Designing a nanobody against CsoR

The binder covers a helical surface of CsoR, the copper-sensing transcriptional repressor of Ruegeria profundi. The surface carries basic residues (R15, R18, K25, K48, R55), polar ones (H22, Q41, Q42) and a nonpolar stretch (A45, A49, I52, V56), with Y59 nearby. All structures and binding effects here are computed predictions, not laboratory measurements.

Target sequence: MTLDTRNSHPQISARLKRANGHLAKVIQMLDDQAPPADIAQQLFAVEKAIAIAKRVLIYDHIEHCLSPDGQSDSPDIESLKTITKYL

Starting nanobody: QVQLVETGGGLVQPGGSLKLSCAASGSISSFLEVGWYRQAPGKQRELVATMTSAGYTQSEDSVKGRFTISRDNAKNTVYLQMNSLKPEDTAVYYCNAESDSRPPLQYWGQGTQVTVSS

Predicted complex (target, then binder):
């Protein structure tokens, strides 16, 4: 079980659910043979939405690790190095 | 640096309609997502509707079919058309925009009150 009890996970989940709904629309556009430029525009927006959800996750973890209220451990430098790799 | 200002709230009878406007001080086409949230007294702020930069919209189940988000890029304005209003729609409605920054930044308006009451 994760030790992260902050509210960020519900927000991240909601962002990913919205991106998933939009991705389903893009797949339907492909099945319907919509114009490629329209598909590309929609897919670009999906890609950006997923990227933001990822960055919210990473920045929230960074804030948690640097928070004065962090209970057991101040900055875990190795954890921060690992997660920031995915920015 | 970006300011969002909501207008159009007010008192309306059940079954009535309102159209909210959110004017932005910057180009709304540069945001990855814009949206409307609402907060009723004693409740948490909840999502109402969103629109991506590509125009894809989604709305909360409780307002589907009744509320429609739209935008006018030339006027830098986001709208929420609210039809078939119910007393449970009473809330302060907030405009929101999210930029593609690192870290991600959200901008919020001050809110506009919508009251549905006979």
């Amino acid at each position: 079980m994760t030790l992260d009890t902050r509210n960020s996970h519900p927000q991240i989940s909601a962002r990913l659910k919205r991106a998933n709904g939009h991705l389903a629309k893009v797949i339907q556009m492909l099945d319907d043979q919509a114009p490629p430029a329209d598909i590309a525009q929609q897919l670009f927006a999906v890609e950006k939405a997923i990227a933001i959800a990822k960055r919210v996750l990473i920045y929230d973890h960074i804030e948690h690790c640097l928070s004065p209220d962090g209970q057991s451990d101040s900055p875990d430098i190795e954890s921060l190095k690992t997660i920031t790799k995915y920015l | 640096q970006v300011q969002l200002v909501e207008t159009g709230g007010g008192l309306v009878q059940p079954g009535g309609s309102l159209k909210l406007s959110c004017a932005a001080s910057g180009s709304i086409s540069s945001f990855l997502e814009v949206g409307w949230y609402r907060q009723a007294p004693g409740k948490q702020r909840e999502l109402v509707a969103t629109m991506t930069s590509a125009g894809y919209t989604q709305s909360e189940d409780s307002v589907k079919g009744r509320f429609t988000i739209s935008r006018d890029n030339a006027k830098n304005t986001v709208y929420l058309q609210m039809n078939s209003l119910k007393p449970e729609d009473t809330a302060v409605y907030y405009c929101n925009a999210e930029s593609d920054s690192r870290p991600p930044l959200q901008y919020w308006g001050q809110g506009t009150q919508v009251t549905v009451s006979s």

Numbering is sequential along each chain, with no antibody scheme. Each candidate is made from, and compared with, the current lead, initially the starting nanobody. Mutations are always in the binder.

1. Problem: In CDR2, Q58 rests on target R18 and hydrogen-bonds to its backbone, while CDR3's P104 touches target I52. Is Q58E with P104I a favourable change? Solution: No, it is predicted to be unfavourable. The modelled placement is too uncertain to show new contacts, but losing proline may loosen CDR3.

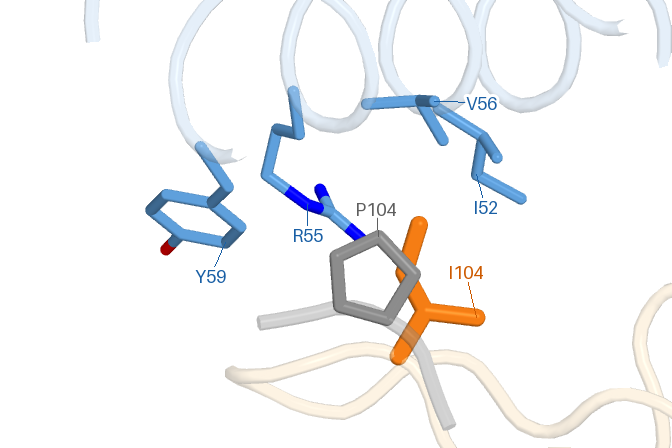
P104I near target I52, R55, V56 and Y59, with the old side chain gray, the new one orange and target residues blue. The close-ups each come from a single predicted structure, whose polar contacts are dashed; some don't hold up in repeat predictions, and the text doesn't count them.

2. Problem: In CDR3, E98 forms a salt bridge with target R15 and touches I52, and D100 bridges to target K48 and R55. What happens to binding with E98P and D100S? Solution: Predicted binding decreases, with no reliable pose. Removing both acids probably weakens attraction to this basic surface.

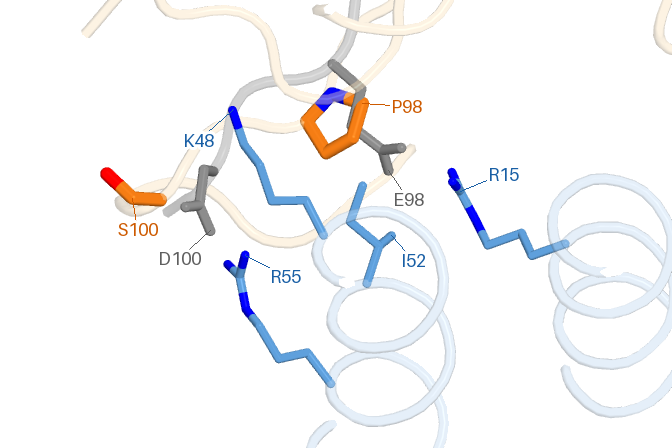
E98P and D100S near target R15, K48, I52 and R55.

3. Problem: Q58G removes the side chain lying on target R18, and D100S removes the acid facing K48 and R55. Is this a stronger binder or a weaker one? Solution: A far weaker one, as predicted. Its placement is unresolved; these small replacements probably give up two separate anchors.

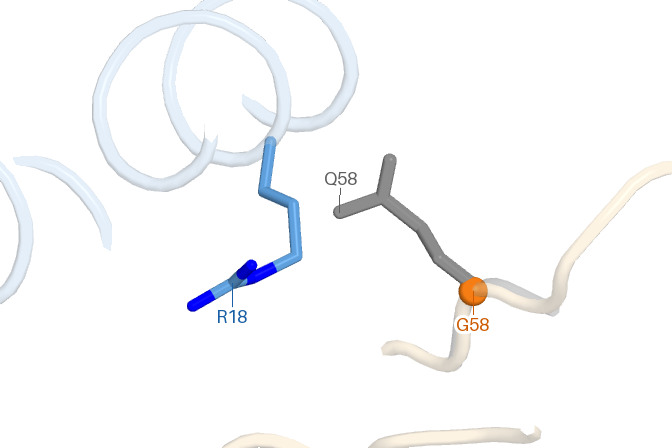
Q58G near target R18, laid onto the earlier design's pose.

4. Problem: CDR2's Y56 hydrogen-bonds to the backbone of target G21 and lies against G21, H22 and K25, while E98 pairs with R15. Assess whether Y56R with E98R gains or loses affinity. Solution: A large loss is predicted. No dependable pose emerges, but arginines near target K25 and R15 would likely be repelled.

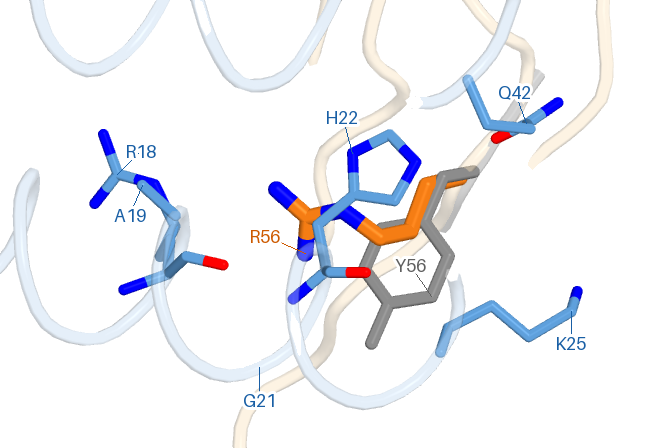
Y56R near target G21, H22 and K25, laid onto the earlier design's pose.

5. Problem: Q58Y and E98Y put aromatic rings in place of the partners of target R18 and R15. Is that favourable? Solution: No, the prediction is unfavourable and the docking uncertain. Tyrosine can stack on arginine, but here the rings may be too bulky.

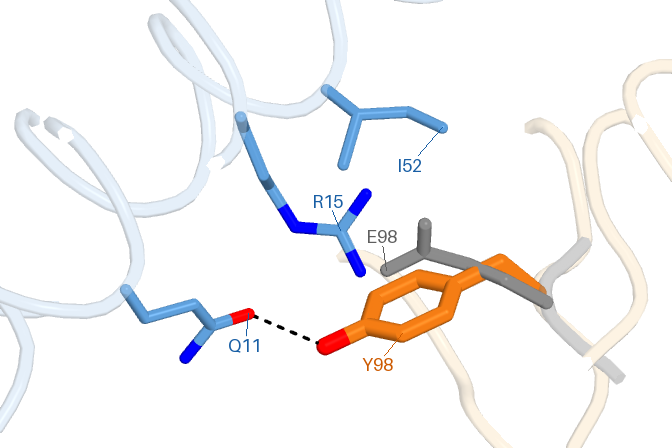
E98Y near target Q11, R15 and I52.

6. Problem: CDR2's A54 touches target Q41 and Q42, with a backbone hydrogen bond to Q42, and CDR3's P103 meets target Y59. What do A54G and P103I do to binding? Solution: Computed binding decreases. The model settles on no clear arrangement; both mutations may make their loops too flexible.

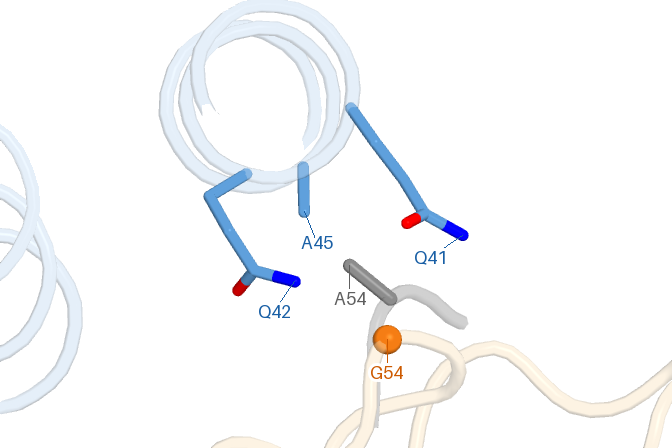
A54G near target Q41, Q42 and A45.

7. Problem: CDR1's E33 forms a salt bridge with target R18, and CDR2's S53 grazes target A45. Do E33D and S53E make a stronger binder or a weaker one? Solution: A much weaker one is predicted, without a trustworthy pose. Aspartate may fall short of R18, or glutamate may fit poorly beside nonpolar A45.

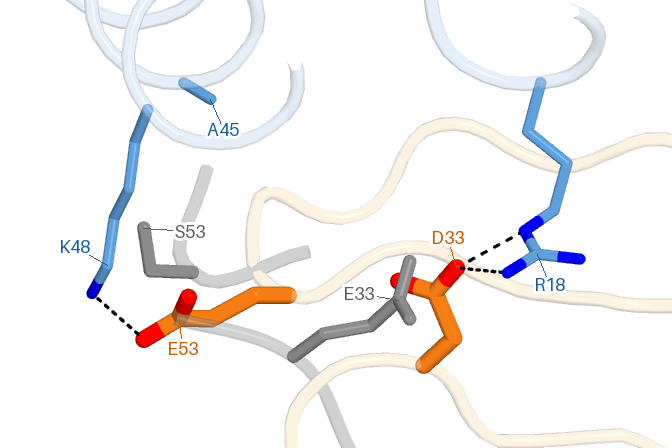
E33D and S53E near target R18, A45 and K48.

8. Problem: Q58 holds target R18, while CDR3's S101 only brushes target R55. Is Q58P with S101Y likely to gain or lose affinity? Solution: It is predicted to lose affinity. Its contacts cannot be read reliably, though proline lacks glutamine's hydrogen-bonding amide and could distort the strand.

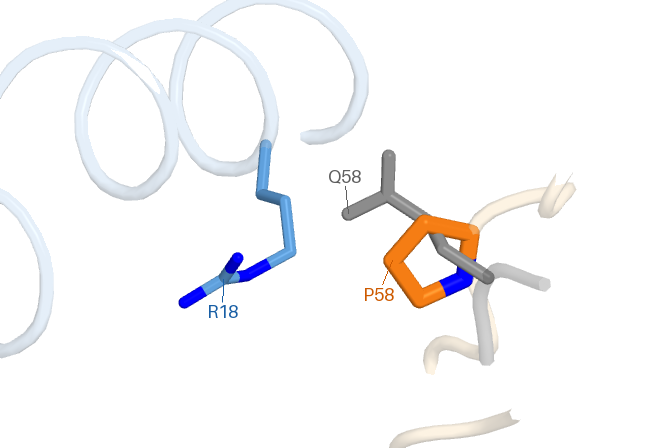
Q58P near target R18.

9. Problem: E33 pairs with target R18, and P104 sits on target I52. Are E33W and P104E favourable? Solution: No, they are modelled as unfavourable. The pose is doubtful, but trading a salt bridge for bulk and placing charge beside isoleucine are both plausible costs.

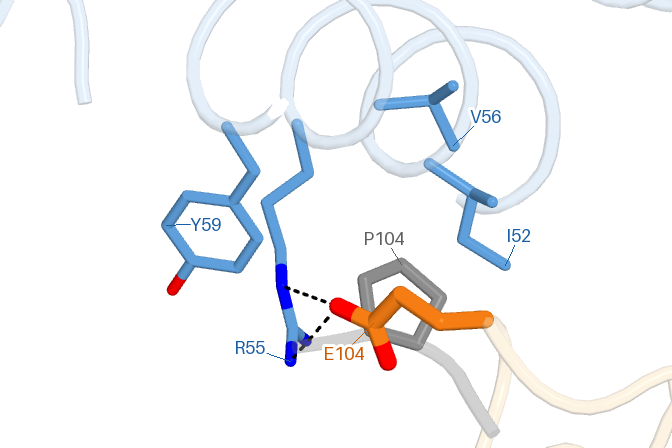
P104E near target I52, R55, V56 and Y59.

10. Problem: CDR1's L32 lies against target K48 and I52, and CDR3's S99 skims I52. What happens with L32F and S99T? Solution: Predicted binding increases, and this becomes the current lead. F32 covers target A45 and A49 as well as K48 and I52, while T99 still only skims I52. Binder D100 gains contact with I52 and S101 a backbone hydrogen bond to R55, though T52 eases off target H22. The larger ring plausibly fills the nonpolar patch better, but neither mutation is tested alone.

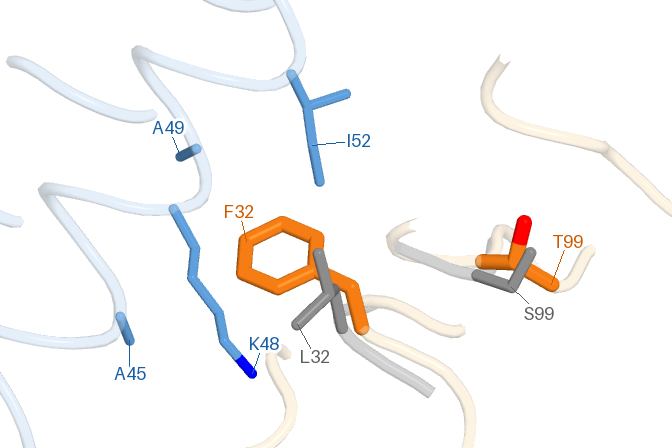
L32F and S99T near target A45, K48, A49 and I52.

11. Problem: E98 forms a salt bridge with target R15, which CDR3's Q106 hardly reaches. Do E98M and Q106E make a stronger binder or a weaker one? Solution: A stronger one is predicted, and it takes over as the current lead. M98 lies along R15, while E106 and E33 both gain salt bridges to it, and P104 adds contact with target Y59. R15 apparently can take its acidic partner from other positions.

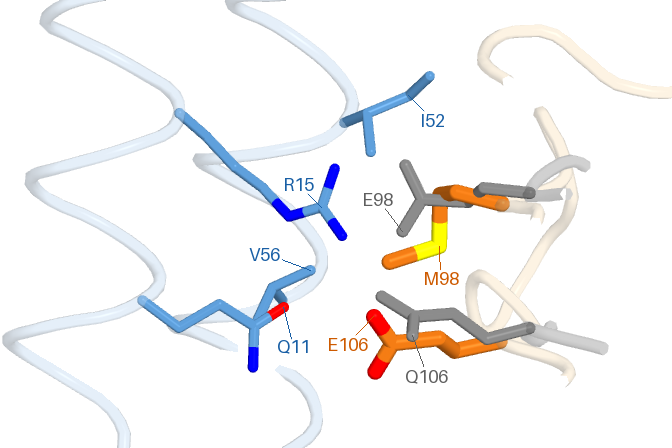
E98M and Q106E near target Q11, R15, I52 and V56.

12. Problem: CDR2's T50 rests against target R18, and T99 lightly touches I52. Assess the affinity of T50Q with T99M. Solution: It is expected to fall. Q50 adds a hydrogen bond to R18, but E33 loses its salt bridge there, and M99 finds no steady partner. Binder S101 loses its bond to R55, and R102 its contact with Y59. The longer glutamine may displace a more valuable partner of R18.

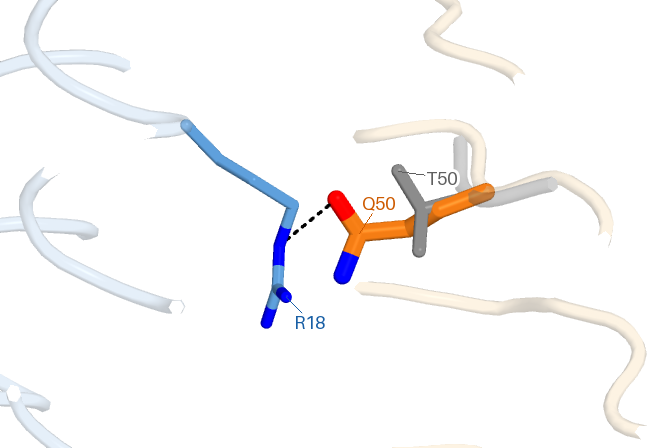
T50Q near target R18.

13. Problem: Y56 bonds to target G21 and lies on H22 and K25, while D100 bridges K48 and R55 and touches I52. Are Y56G and D100P favourable? Solution: No, they are predicted to be strongly unfavourable. No credible pose remains, probably because neither the ring's packing nor the acid's charge is replaced.

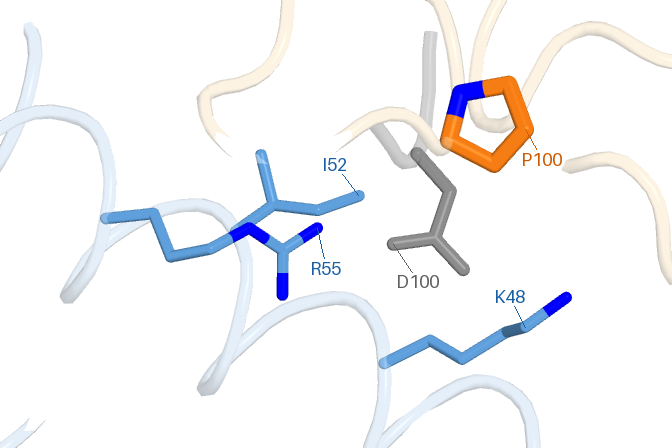
D100P near target K48, I52 and R55, laid onto the earlier design's pose.

14. Problem: M98 lies along target R15, and T99 grazes I52. What happens if M98E and T99S restore the starting residues? Solution: Modelled binding decreases. E98 regains its salt bridge to R15, but E33 loses its own, and S99 has no lasting contact. T50's contact with R18 and S101's bond to R55 also disappear. Threonine at 99 may help shape CDR3, since that S101 bond arrives with it and goes with both replacements.

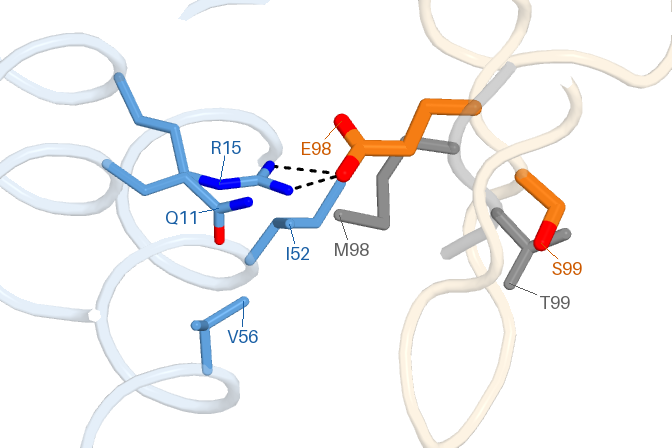
M98E and T99S near target Q11, R15, I52 and V56.

15. Problem: E33 now bridges target R15 and R18, and P103 contacts Y59. Do E33N and P103Y give a stronger binder or a weaker one? Solution: A far weaker one in the prediction, with an indefinite pose. Neutral asparagine cannot make either salt bridge, and losing proline may unsettle the loop.

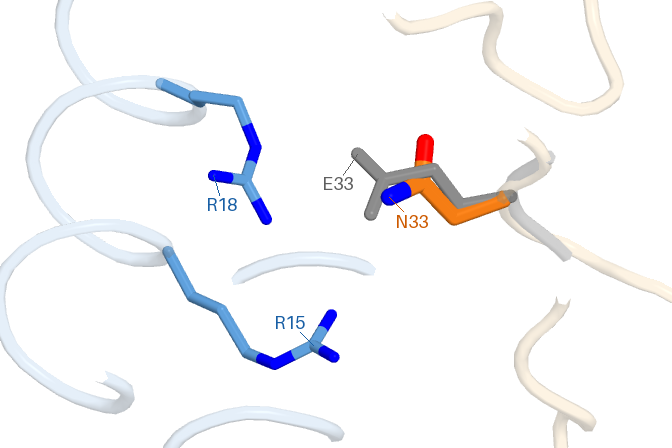
E33N near target R15 and R18, laid onto the earlier design's pose.

16. Problem: Y56 engages target G21, H22 and K25, while CDR3's R102 lies against target Y59 and the like-charged R55. Will Y56R with R102G gain or lose affinity? Solution: It is predicted to lose a great deal, and cannot be placed reliably. Any relief from repulsion at R55 seems outweighed by lost packing and a new positive charge near K25.

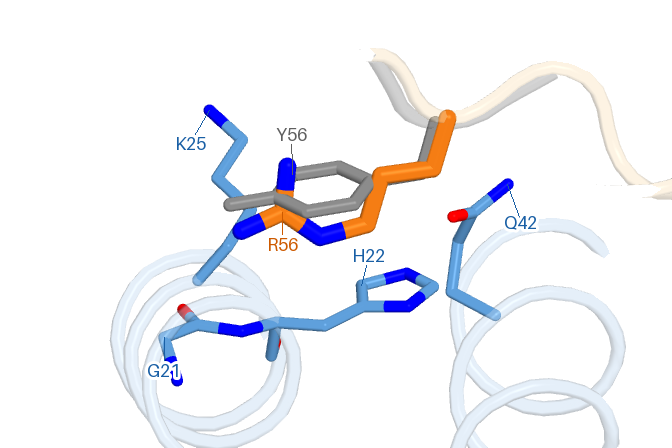
Y56R near target G21, H22, K25 and Q42, laid onto the earlier design's pose.

17. Problem: CDR2's T52 only brushes target H22 and A45, and M98 rests on R15. Are T52V and M98D favourable? Solution: Yes, they are predicted to be favourable, giving a new current lead. V52 keeps the same faint contacts, and D98 forms a salt bridge with R15, while E33 and E106 lose theirs to it. Short aspartate may suit this spot better than glutamate, or valine may help, but the contacts alone do not explain the gain.

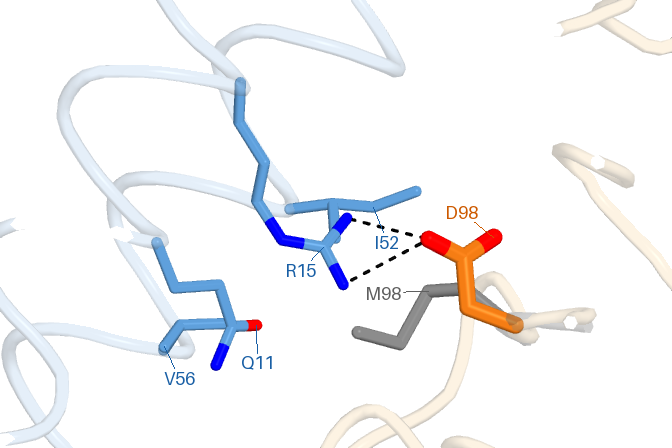
M98D near target Q11, R15, I52 and V56.

18. Problem: F32 covers target A45, K48, A49 and I52, and R102 lies against the like-charged R55. What do F32R and R102M do? Solution: Predicted binding stays about the same, so the current lead stands. R32 keeps K48, A49 and I52 but loses A45 and approaches positive R15. M102 touches target R55 and L87, A54 gains contact with Q41, and D100 slips off I52. One repulsion may simply be traded for another.

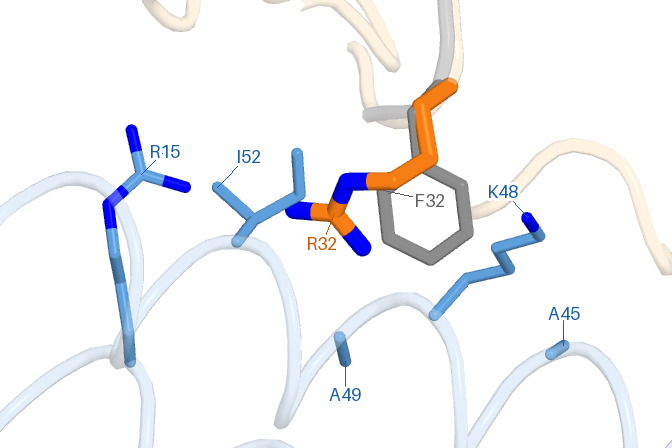
F32R near target R15, A45, K48, A49 and I52.

The best design is candidate 17, carrying L32F, T52V, E98D, S99T and Q106E relative to the start. It is predicted to bind far better than the starting nanobody, with moderate confidence in the modelled interface.

Final sequence: QVQLVETGGGLVQPGGSLKLSCAASGSISSFFEVGWYRQAPGKQRELVATMVSAGYTQSEDSVKGRFTISRDNAKNTVYLQMNSLKPEDTAVYYCNADTDSRPPLEYWGQGTQVTVSS

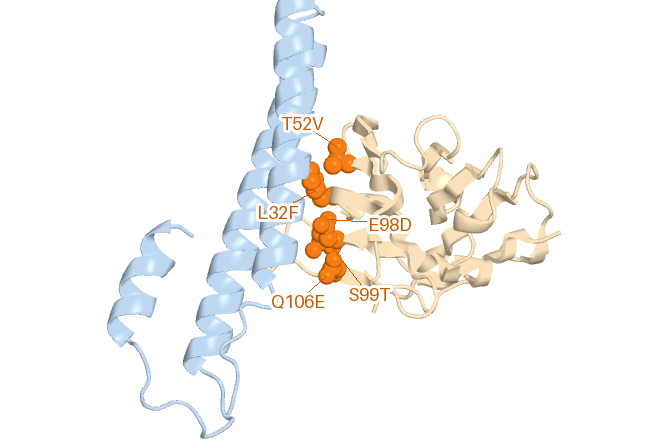
The final complex, with the target pale blue, the binder pale orange and side chains that differ from the start as orange spheres.

What does this target want? The predictions favor acids facing its basic residues: binder E33 for R18, D100 for K48 and R55, and a partner for R15, which D98 supplies in the final design. They favor broad packing from F32 on the target's A45–I52 patch, Y56 against G21, H22 and K25, and Q58 bonded to the backbone of R18. They also favor small residues at 50 and 54, threonine at 99, and prolines at 103 and 104 against target Y59 and I52.

They argue against removing the acid at 100, shortening or neutralising E33, replacing Y56 or Q58, and adding arginines at 56 and 98, near the target's own positive charges. Because every candidate carries two mutations, these preferences for single positions remain inferences.